# Design review: a nanobody against a Desmospora WYL domain-containing protein

Target, the WYL domain-containing protein from Desmospora: MIDETLRQAIRQEVPVQMIYLDQKGCITQRWVRVQSISRADILVYCLHKRAYRRFKRERVLAAALEDWSFSRCGMTGSTGMIGVD

Starting nanobody (VHH), numbered sequentially along the chain: QVKLEESGGGSVQTGGSLRLTCAASGRTSSILTMGWFRQAPGKEREFVSGINKNGVPIGYADSVKGRFTISRDNAKNTVDLQMNSLKPEDTAIYYCAASNFYIRGGYELLYQYWGQGTQVTVSS

Here is the predicted structure of the unmutated complex.
Amino acid sequence: MIDETLRQAIRQEVPVQMIYLDQKGCITQRWVRVQSISRADILVYCLHKRAYRRFKRERVLAAALEDWSFSRCGMTGSTGMIGVD
Amino acid sequence: QVKLEESGGGSVQTGGSLRLTCAASGRTSSILTMGWFRQAPGKEREFVSGINKNGVPIGYADSVKGRFTISRDNAKNTVDLQMNSLKPEDTAIYYCAASNFYIRGGYELLYQYWGQGTQVTVSS
Repeated sequence: MIDETLRQAIRQEVPVQMIYLDQKGCITQRWVRVQSISRADILVYCLHKRAYRRFKRERVLAAALEDWSFSRCGMTGSTGMIGVD
Repeated sequence: QVKLEESGGGSVQTGGSLRLTCAASGRTSSILTMGWFRQAPGKEREFVSGINKNGVPIGYADSVKGRFTISRDNAKNTVDLQMNSLKPEDTAIYYCAASNFYIRGGYELLYQYWGQGTQVTVSS
């Protein structure tokens, strides 16, 4: 389902909202244009950063084509916070 | 907005079964993932199971695998949790949760909508 959403964003040439778990255990949110999906990685253009980035497919926790807000949350363990990038 | 209401909770003896239902109302077409969390007395809330809009489960907690089955009825906007072979350690408040995202894993922070919870008590 996440991969299908990313492939749909490629086909429709639209940005996707991606929630990612970085190596430090922080959960981040960003809008990206997906360029390609490989076996282990995705290549994206990050709209806010205006830069190309590679992300690990297994660390993509959530995806949506529509703009949905997240509530701010306190720190809990290694994955208790969602940062906006 | 989306509202979630749990039902089906109650008391049962060890080895018994219960079926929880979560009914969604409001802007339900925007819900892509629904799930169940539980919170036992004195413990943190934990993921139990979740299911995507097309009826594919996203996973089960290790402690409930083989005993609990999640299912979804998109026509009724409901998600059910069939709980078999219940144990005292399954005693908790069970919360329905929903997300506007397709989700990998049971990260509580990714769920935007929550029910008020329903008590499940499993006696020895």

All structures and outcomes here are computed predictions, and none has been measured.

## 1. p.Tyr102Lys, p.Tyr107Ala, p.Leu109Phe

The starting nanobody is the first template, the design on which variants are built and against which they are judged. In its CDR3 loop, Tyr102 rests on target Met1 and hydrogen-bonds backbone to backbone with target Ala63. Tyr107 contacts target Leu61, and Leu109 target Ile82.

These substitutions render the binder less potent in predicted binding. No reliable pose emerges, so contacts cannot explain the loss. The template stays.

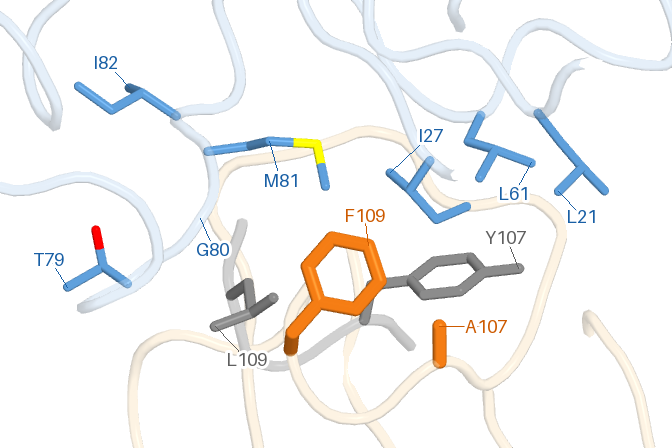
Substitutions p.Leu109Phe and p.Tyr107Ala near target Ile27, Leu61 and Ile82, with old side chains gray, new ones orange and target residues blue. In every panel, a dashed line is a polar contact in that particular model; only those that persist from model to model count as bonds in the text.

## 2. p.Phe101Val, p.Tyr102Asn

Binder Phe101 covers a largely hydrophobic patch of target Gln17, Ile19, Ala62 to Ala64, Trp68 and Phe70. Its neighbor Tyr102 meets target Met1 and Ala63.

The variant comes out near parity in predicted affinity and is not kept. Val101 reaches only target Ala64 and Trp68. Asn102 touches target Met1 and Ile2, bonding to the backbone of Met1 instead of Ala63. The pose shifts, and new contacts elsewhere, including binder Leu109 against target Phe70, may offset the lost ring.

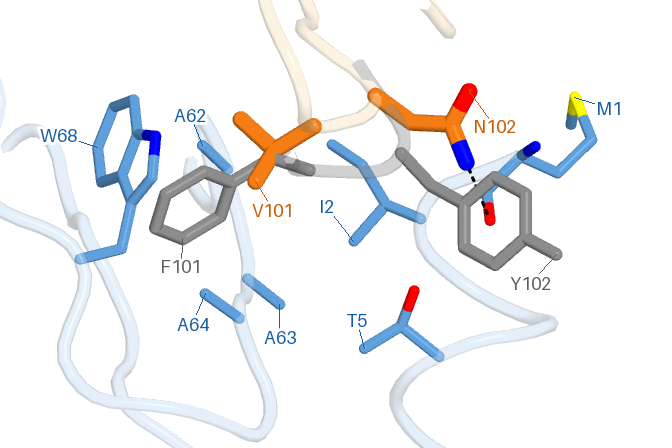
Substitutions p.Phe101Val and p.Tyr102Asn beside target Met1, Ile2, Ala64 and Trp68.

## 3. p.Asn52Asp, p.Asn54Gln

Both of these CDR2 asparagines lie against target Met1.

Benchmarked against the template, the variant ranks higher for predicted binding, and both substitutions carry forward. Gln54 keeps the contact with target Met1, while Asp52 only grazes it. A negative charge may suit the target's amino terminus, but the contacts show no clear cause.

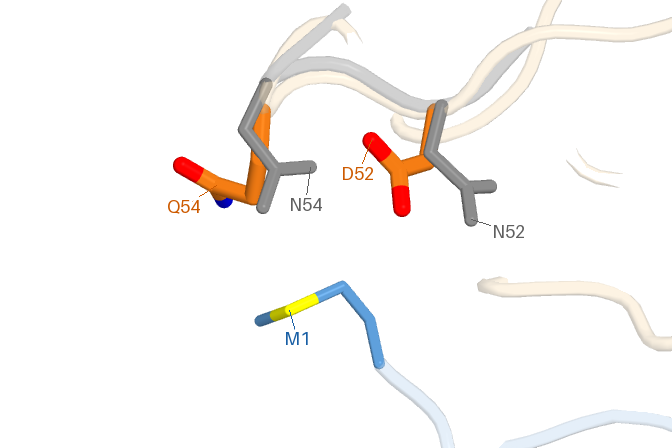
Substitutions p.Asn54Gln and p.Asn52Asp around target Met1.

## 4. p.Tyr102His, p.Arg104Tyr, p.Leu109Phe, p.Leu110Lys

Binder Arg104 lies against target Ile2 and Leu61, hydrogen-bonds to the backbone of target Arg57 and Val60, and pairs its own backbone with that of target Leu61. Tyr102 meets target Met1 and Ala63, Leu109 now touches target Ile27, and Leu110 contacts target Ile19 and Leu61.

The outcome is a strongly destabilized complex in the prediction, with no dependable pose, and the template stays. Tyrosine cannot reproduce arginine's bonding to backbone carbonyls, which is a plausible cause, though it is not isolated.

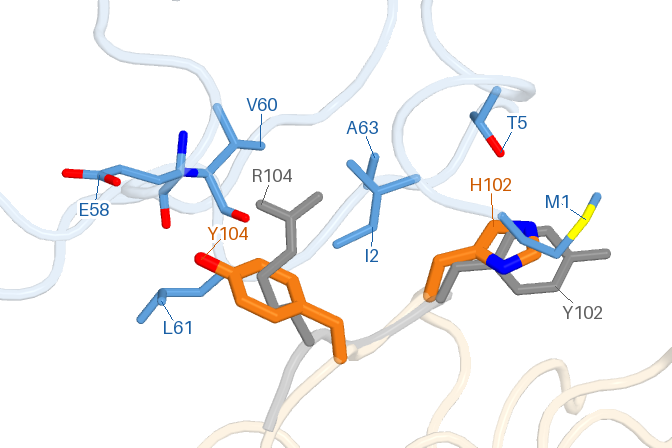
Substitutions p.Arg104Tyr and p.Tyr102His, laid onto the template's pose, near target Met1, Val60, Leu61 and Ala63.

## 5. p.Asn100Arg, p.Phe101Trp, p.Tyr102Phe, p.Leu110Ala

Binder Asn100 touches target Trp68, Phe101 covers the target's alanine stretch, Tyr102 meets target Met1 and Ala63, and Leu110 contacts target Ile19 and Leu61.

The variant is predicted to bind far worse and is dropped. Its placement is uncertain. Tryptophan may crowd the patch, while alanine may be too short to replace leucine's hydrophobic contacts.

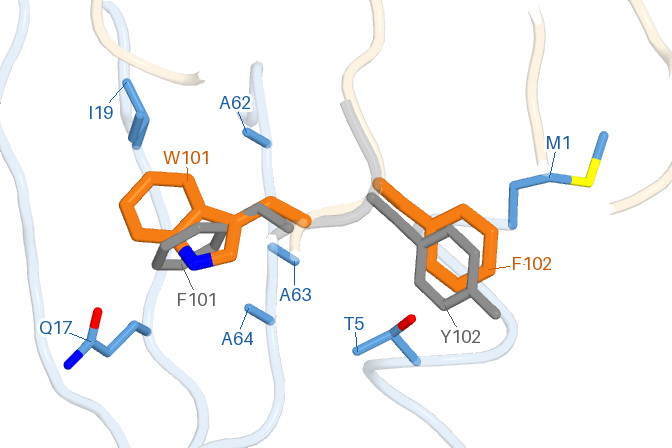
Substitutions p.Phe101Trp and p.Tyr102Phe with target Met1, Ile19 and Ala62 to Ala64.

## 6. p.Ser30Thr, p.Gln54Val, p.Tyr107Val, p.Tyr113Val

Binder Ser30, in CDR1, has no consistent partner. Gln54 touches target Met1, Tyr107 rests on target Leu61, and Tyr113 brushes target Trp68.

These substitutions render the binder far less potent in the prediction, and the template stays. No pose is trustworthy. Reduced coverage of target Leu61 or Met1 by the shorter valines is one possible reason.

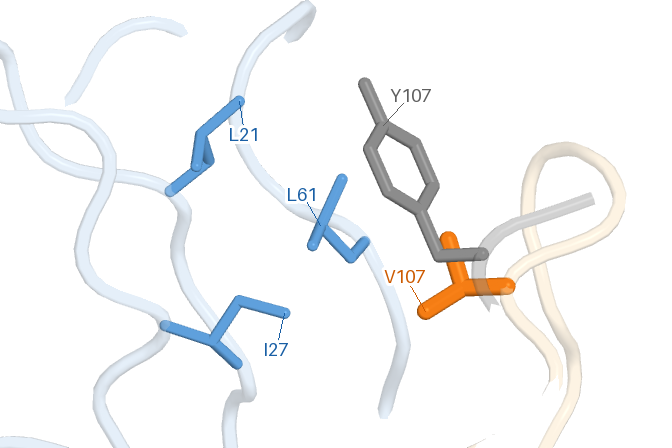
Substitution p.Tyr107Val beside target Leu21, Ile27 and Leu61.

## 7. p.Asn100Arg, p.Tyr102Phe, p.Leu110Ala, p.Gln112Lys

Binder Asn100 and, marginally, Gln112 touch target Trp68. Tyr102 meets target Met1 and Ala63, and Leu110 target Ile19 and Leu61.

The variant gives a large loss of predicted affinity, lacks a reliable pose and is dropped. It shares three substitutions with variant 5 but retains Phe101, so a loss this large does not require tryptophan there. Suspicion falls on the shared set without singling out a member.

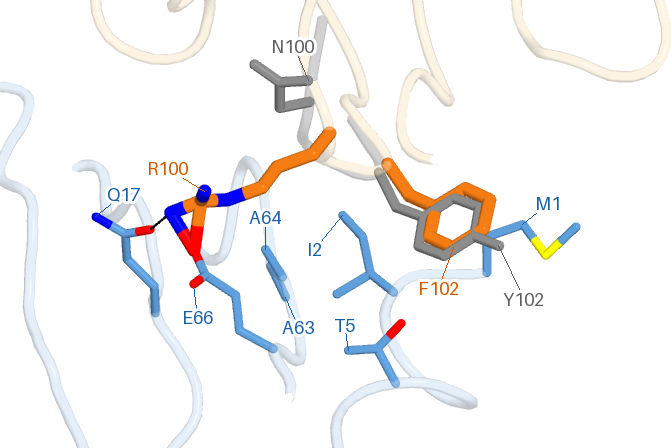
Substitutions p.Tyr102Phe and p.Asn100Arg near target Met1, Gln17, Ala63 and Glu66.

## 8. p.Gly55Leu, p.Asn100Arg, p.Leu109Phe

Binder Gly55, in CDR2, makes no lasting contact. Asn100 touches target Trp68, and Leu109 target Ile27.

Benchmarked against the template, the variant ranks higher for predicted binding and replaces it. In a shifted pose, Phe109 spans target Ile27 and Leu61, Arg100 skims target Ala64, Leu55 has no regular partner, and Phe101 leaves target Trp68.

The broader hydrophobic face of Phe109 may help. However, Phe109 and Arg100 both occur in earlier losing variants, so the gain can be assigned only to this combination.

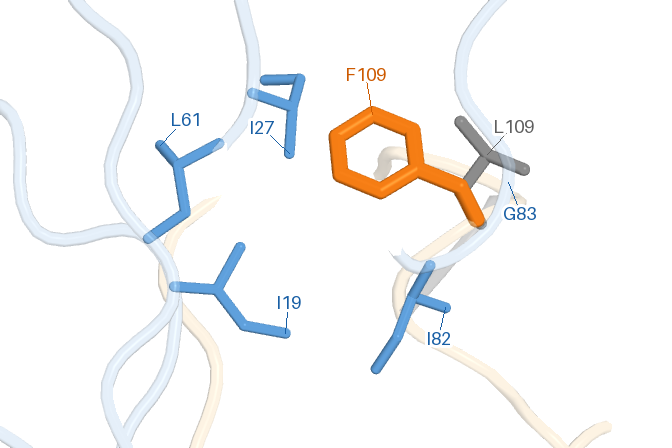
Substitution p.Leu109Phe among target Ile19, Ile27, Leu61 and Ile82.

## 9. p.Leu32Trp, p.Tyr102Leu, p.Ile103Phe

Binder Leu32, in CDR1, grazes target Ala64. Tyr102 meets target Met1 and Ala63, and Ile103 lightly touches target Ile2, Leu61 and Ala62.

The predicted outcome is a much less stable complex, and the template stays. No pose is convincing. The lightly touching positions may lack room for aromatic rings, although Leu102 could also be responsible.

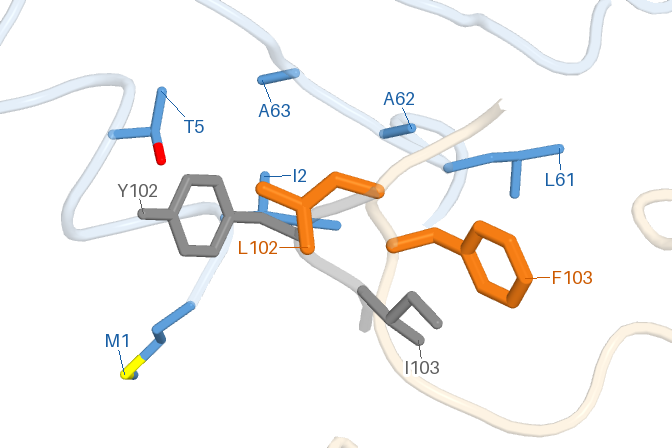
Substitutions p.Tyr102Leu and p.Ile103Phe near target Met1, Ile2 and Leu61 to Ala63.

## 10. p.Asp52Gly, p.Phe101Leu, p.Arg104Glu, p.Phe109Leu

Binder Asp52 brushes target Met1, Phe101 covers target Gln17, Ile19 and the alanine stretch, and Phe109 spans target Ile27 and Leu61. Arg104 now adds a salt bridge with target Asp3 to its backbone bonds.

The variant is predicted to bind far worse, cannot be placed reliably and is dropped. Glutamate would be expected to repel target Asp3, and its side chain cannot donate hydrogen bonds to carbonyls. Losing both rings may add to the cost.

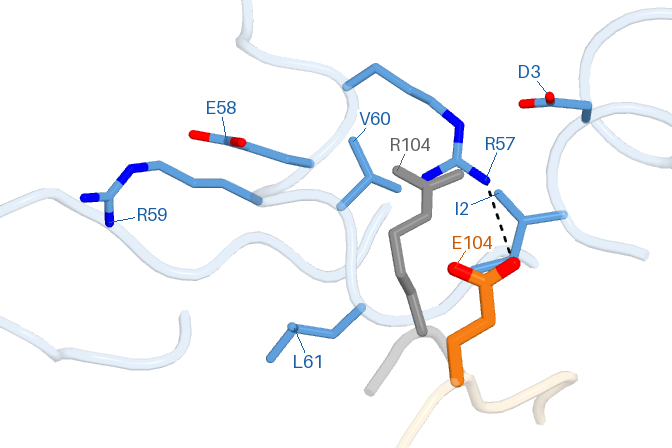
Substitution p.Arg104Glu with target Asp3, Arg57, Val60 and Leu61.

## 11. p.Leu32Ala, p.Val56Phe, p.Ile58Leu, p.Tyr102Thr

Binder Leu32 grazes target Ala64, while Val56 and Ile58 in CDR2 have no consistent partners. Tyr102 meets target Met1 and Ala63.

These substitutions render the binder more potent in predicted binding, and all carry forward. Thr102 keeps the old contacts, reaches target Ile2 and hydrogen-bonds to target Thr5. Phe56 settles against target Met1, whereas Ala32 and Leu58 make no lasting contact.

Elsewhere, binder Asp52 bonds to the backbone of target Met1, Gln54 touches target Glu4, and Arg100 bonds to target Gln17, though Arg104 loses its salt bridge. A small polar residue at 102 and a ring at 56 may together fit the target's first helix better, but neither is tested alone.

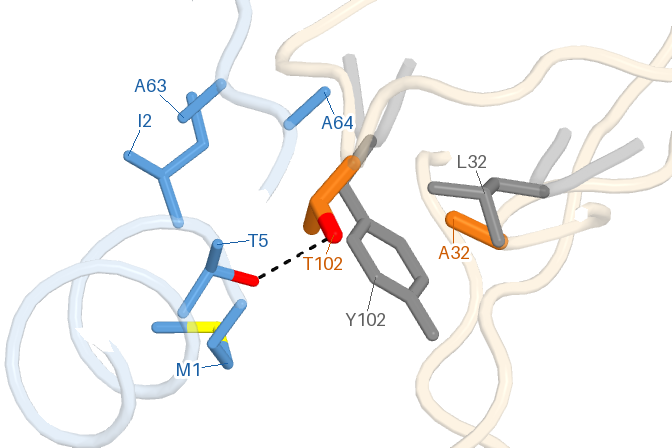
Substitutions p.Tyr102Thr and p.Leu32Ala near target Met1, Ile2, Thr5 and Ala64.

## 12. p.Arg100Lys, p.Thr102Arg, p.Ile103Thr, p.Arg104Ser

Binder Arg100 bonds to target Gln17 and forms a salt bridge with target Glu66. Thr102 bonds to target Thr5 and Ala63, Ile103 skims target Ile2, Leu61 and Ala62, and Arg104 holds the target backbone.

The variant brings a large loss of predicted affinity and is dropped. Without a dependable pose the cause is uncertain, but serine lacks arginine's reach at 104, and arginine may crowd position 102.

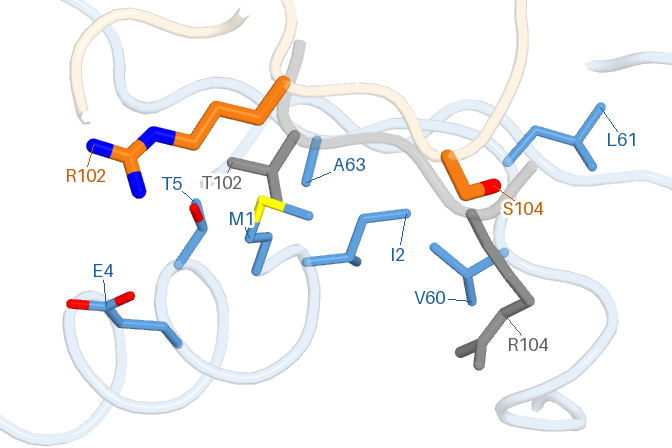
Substitutions p.Thr102Arg and p.Arg104Ser beside target Ile2, Thr5, Val60 and Leu61.

## 13. p.Phe56Leu, p.Arg100Gln, p.Tyr107Ile

Binder Phe56 rests on target Met1, Arg100 engages target Gln17 and Glu66, and Tyr107 contacts target Leu61.

Benchmarked against the template, the variant ranks far lower for predicted binding and is dropped. Leu56 and Ile107 keep their partners, but Gln100 only brushes target Gln17, Ala63 and Ala64. Binder Gln54 also leaves target Glu4, and Leu110 leaves target Ala62. The lost salt bridge and hydrogen bond at 100 are the most visible explanation, though the lost rings may contribute.

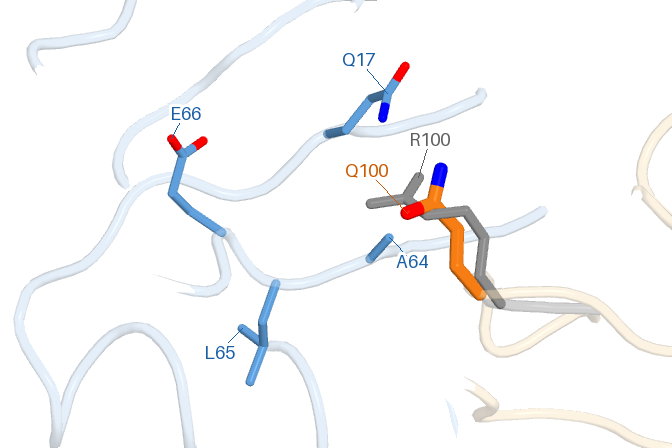
Substitution p.Arg100Gln near target Gln17, Ala64 and Glu66.

## 14. p.Asp52Arg, p.Arg100Met, p.Thr102Phe, p.Arg104Leu

Each of these binder residues makes polar contacts: Asp52 with target Met1, Arg100 with target Gln17 and Glu66, Thr102 with target Thr5 and Ala63, and Arg104 with target Arg57, Val60 and Leu61.

The outcome is severe predicted destabilization, with no credible pose, and the template stays. The hydrophobic replacements probably forfeit the side-chain hydrogen bonds, and reversing the charge at 52 may compound that.

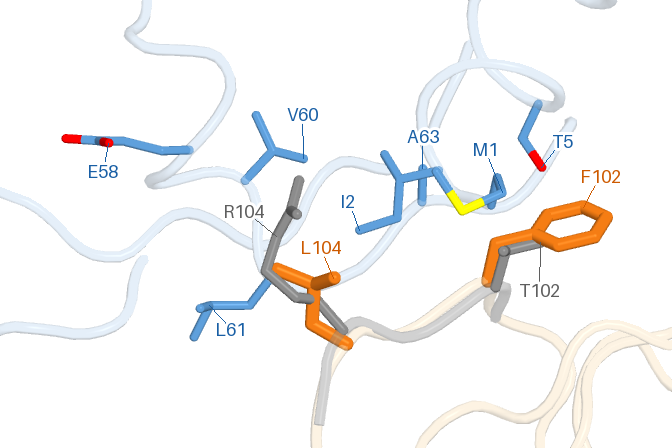
Substitutions p.Arg104Leu and p.Thr102Phe, laid onto the template's pose, near target Ile2, Thr5, Val60 and Leu61.

## 15. p.Tyr107Lys, p.Leu110Tyr

Binder Tyr107 rests on target Leu61, and Leu110 on target Ile19 and Ala62.

The variant is predicted to bind worse and is dropped. Tyr110 keeps leucine's partners, while Lys107 has no lasting contact. This suggests that a flexible, charged side chain covers target Leu61 poorly, although a cost from Tyr110 is not excluded.

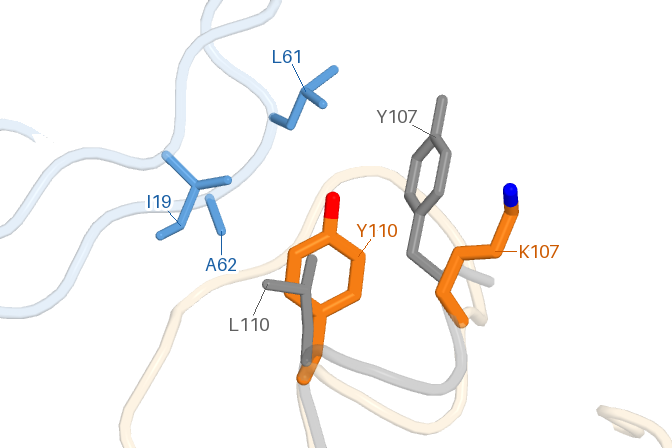
Substitutions p.Leu110Tyr and p.Tyr107Lys with target Ile19, Leu61 and Ala62.

## 16. p.Arg100Ile, p.Phe101Met

Binder Arg100 engages target Gln17 and Glu66, and Phe101 covers target Gln17, Ile19 and Ala62 to Ala64.

The variant shows a large loss of predicted affinity, and the template stays. Ile100 touches target Trp68 instead, and Met101 trades target Gln17 for Trp68. Binder Phe109 gains target Phe70, and Gln112 gains target Trp68. This added packing apparently fails to repay the lost polar bonds and aromatic ring.

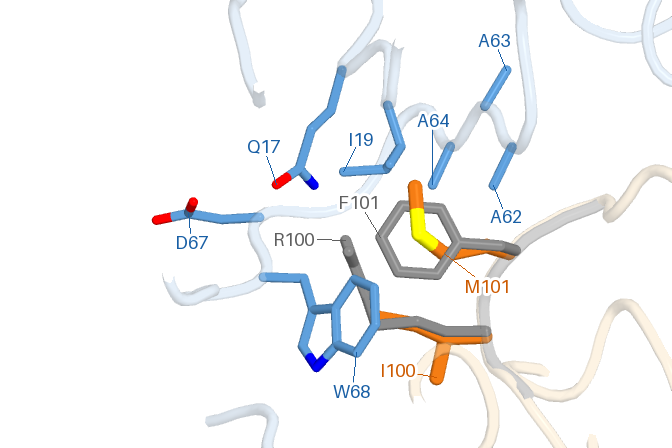
Substitutions p.Phe101Met and p.Arg100Ile, with the template laid onto the new pose, near target Gln17, Ile19, Ala64 and Trp68.

## The resulting design and what the predictions favor

The best design is variant 11: QVKLEESGGGSVQTGGSLRLTCAASGRTSSIATMGWFRQAPGKEREFVSGIDKQLFPLGYADSVKGRFTISRDNAKNTVDLQMNSLKPEDTAIYYCAASRFTIRGGYEFLYQYWGQGTQVTVSS

It combines the substitutions of variants 3, 8 and 11 and ranks far above the start for predicted binding. Its modelled interface carries moderate confidence.

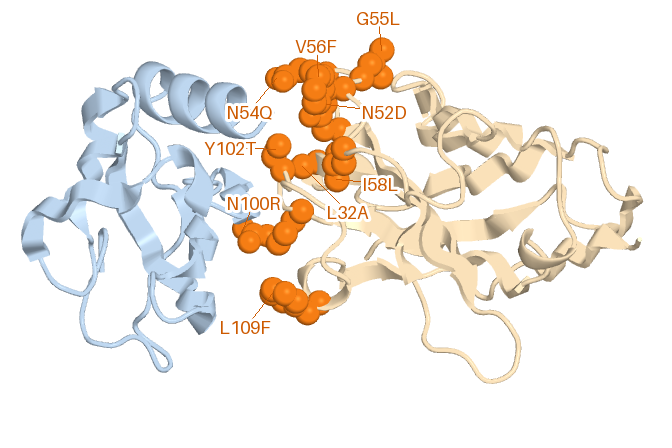
The final complex, with the target pale blue, the binder pale orange and side chains that differ from the start as orange spheres.

The predictions favor a CDR3 that pairs its backbone with the target strand at Leu61 and Ala63 and covers the surrounding hydrophobic surface with binder Phe101, Tyr107, Phe109 and Leu110. Around that core they favor arginine at 104 for the backbone of target Arg57 and Val60, arginine at 100 for target Gln17 and Glu66, and a small hydroxyl-bearing residue at 102 for target Thr5. In CDR2, acidic Asp52, polar Gln54 and aromatic Phe56 engage the start of the target chain.

They disfavor replacing either arginine once in place, Tyr107 or Leu110, since every variant that does so ranks lower. Bulky replacements for Thr102 also appear only in losing variants, and extra packing on target Trp68 brings no evident gain. Phe101 is the safer choice at its position, although valine is tolerated alongside Asn102 in a shifted pose. Every variant changes several residues, so each of these preferences remains an inference.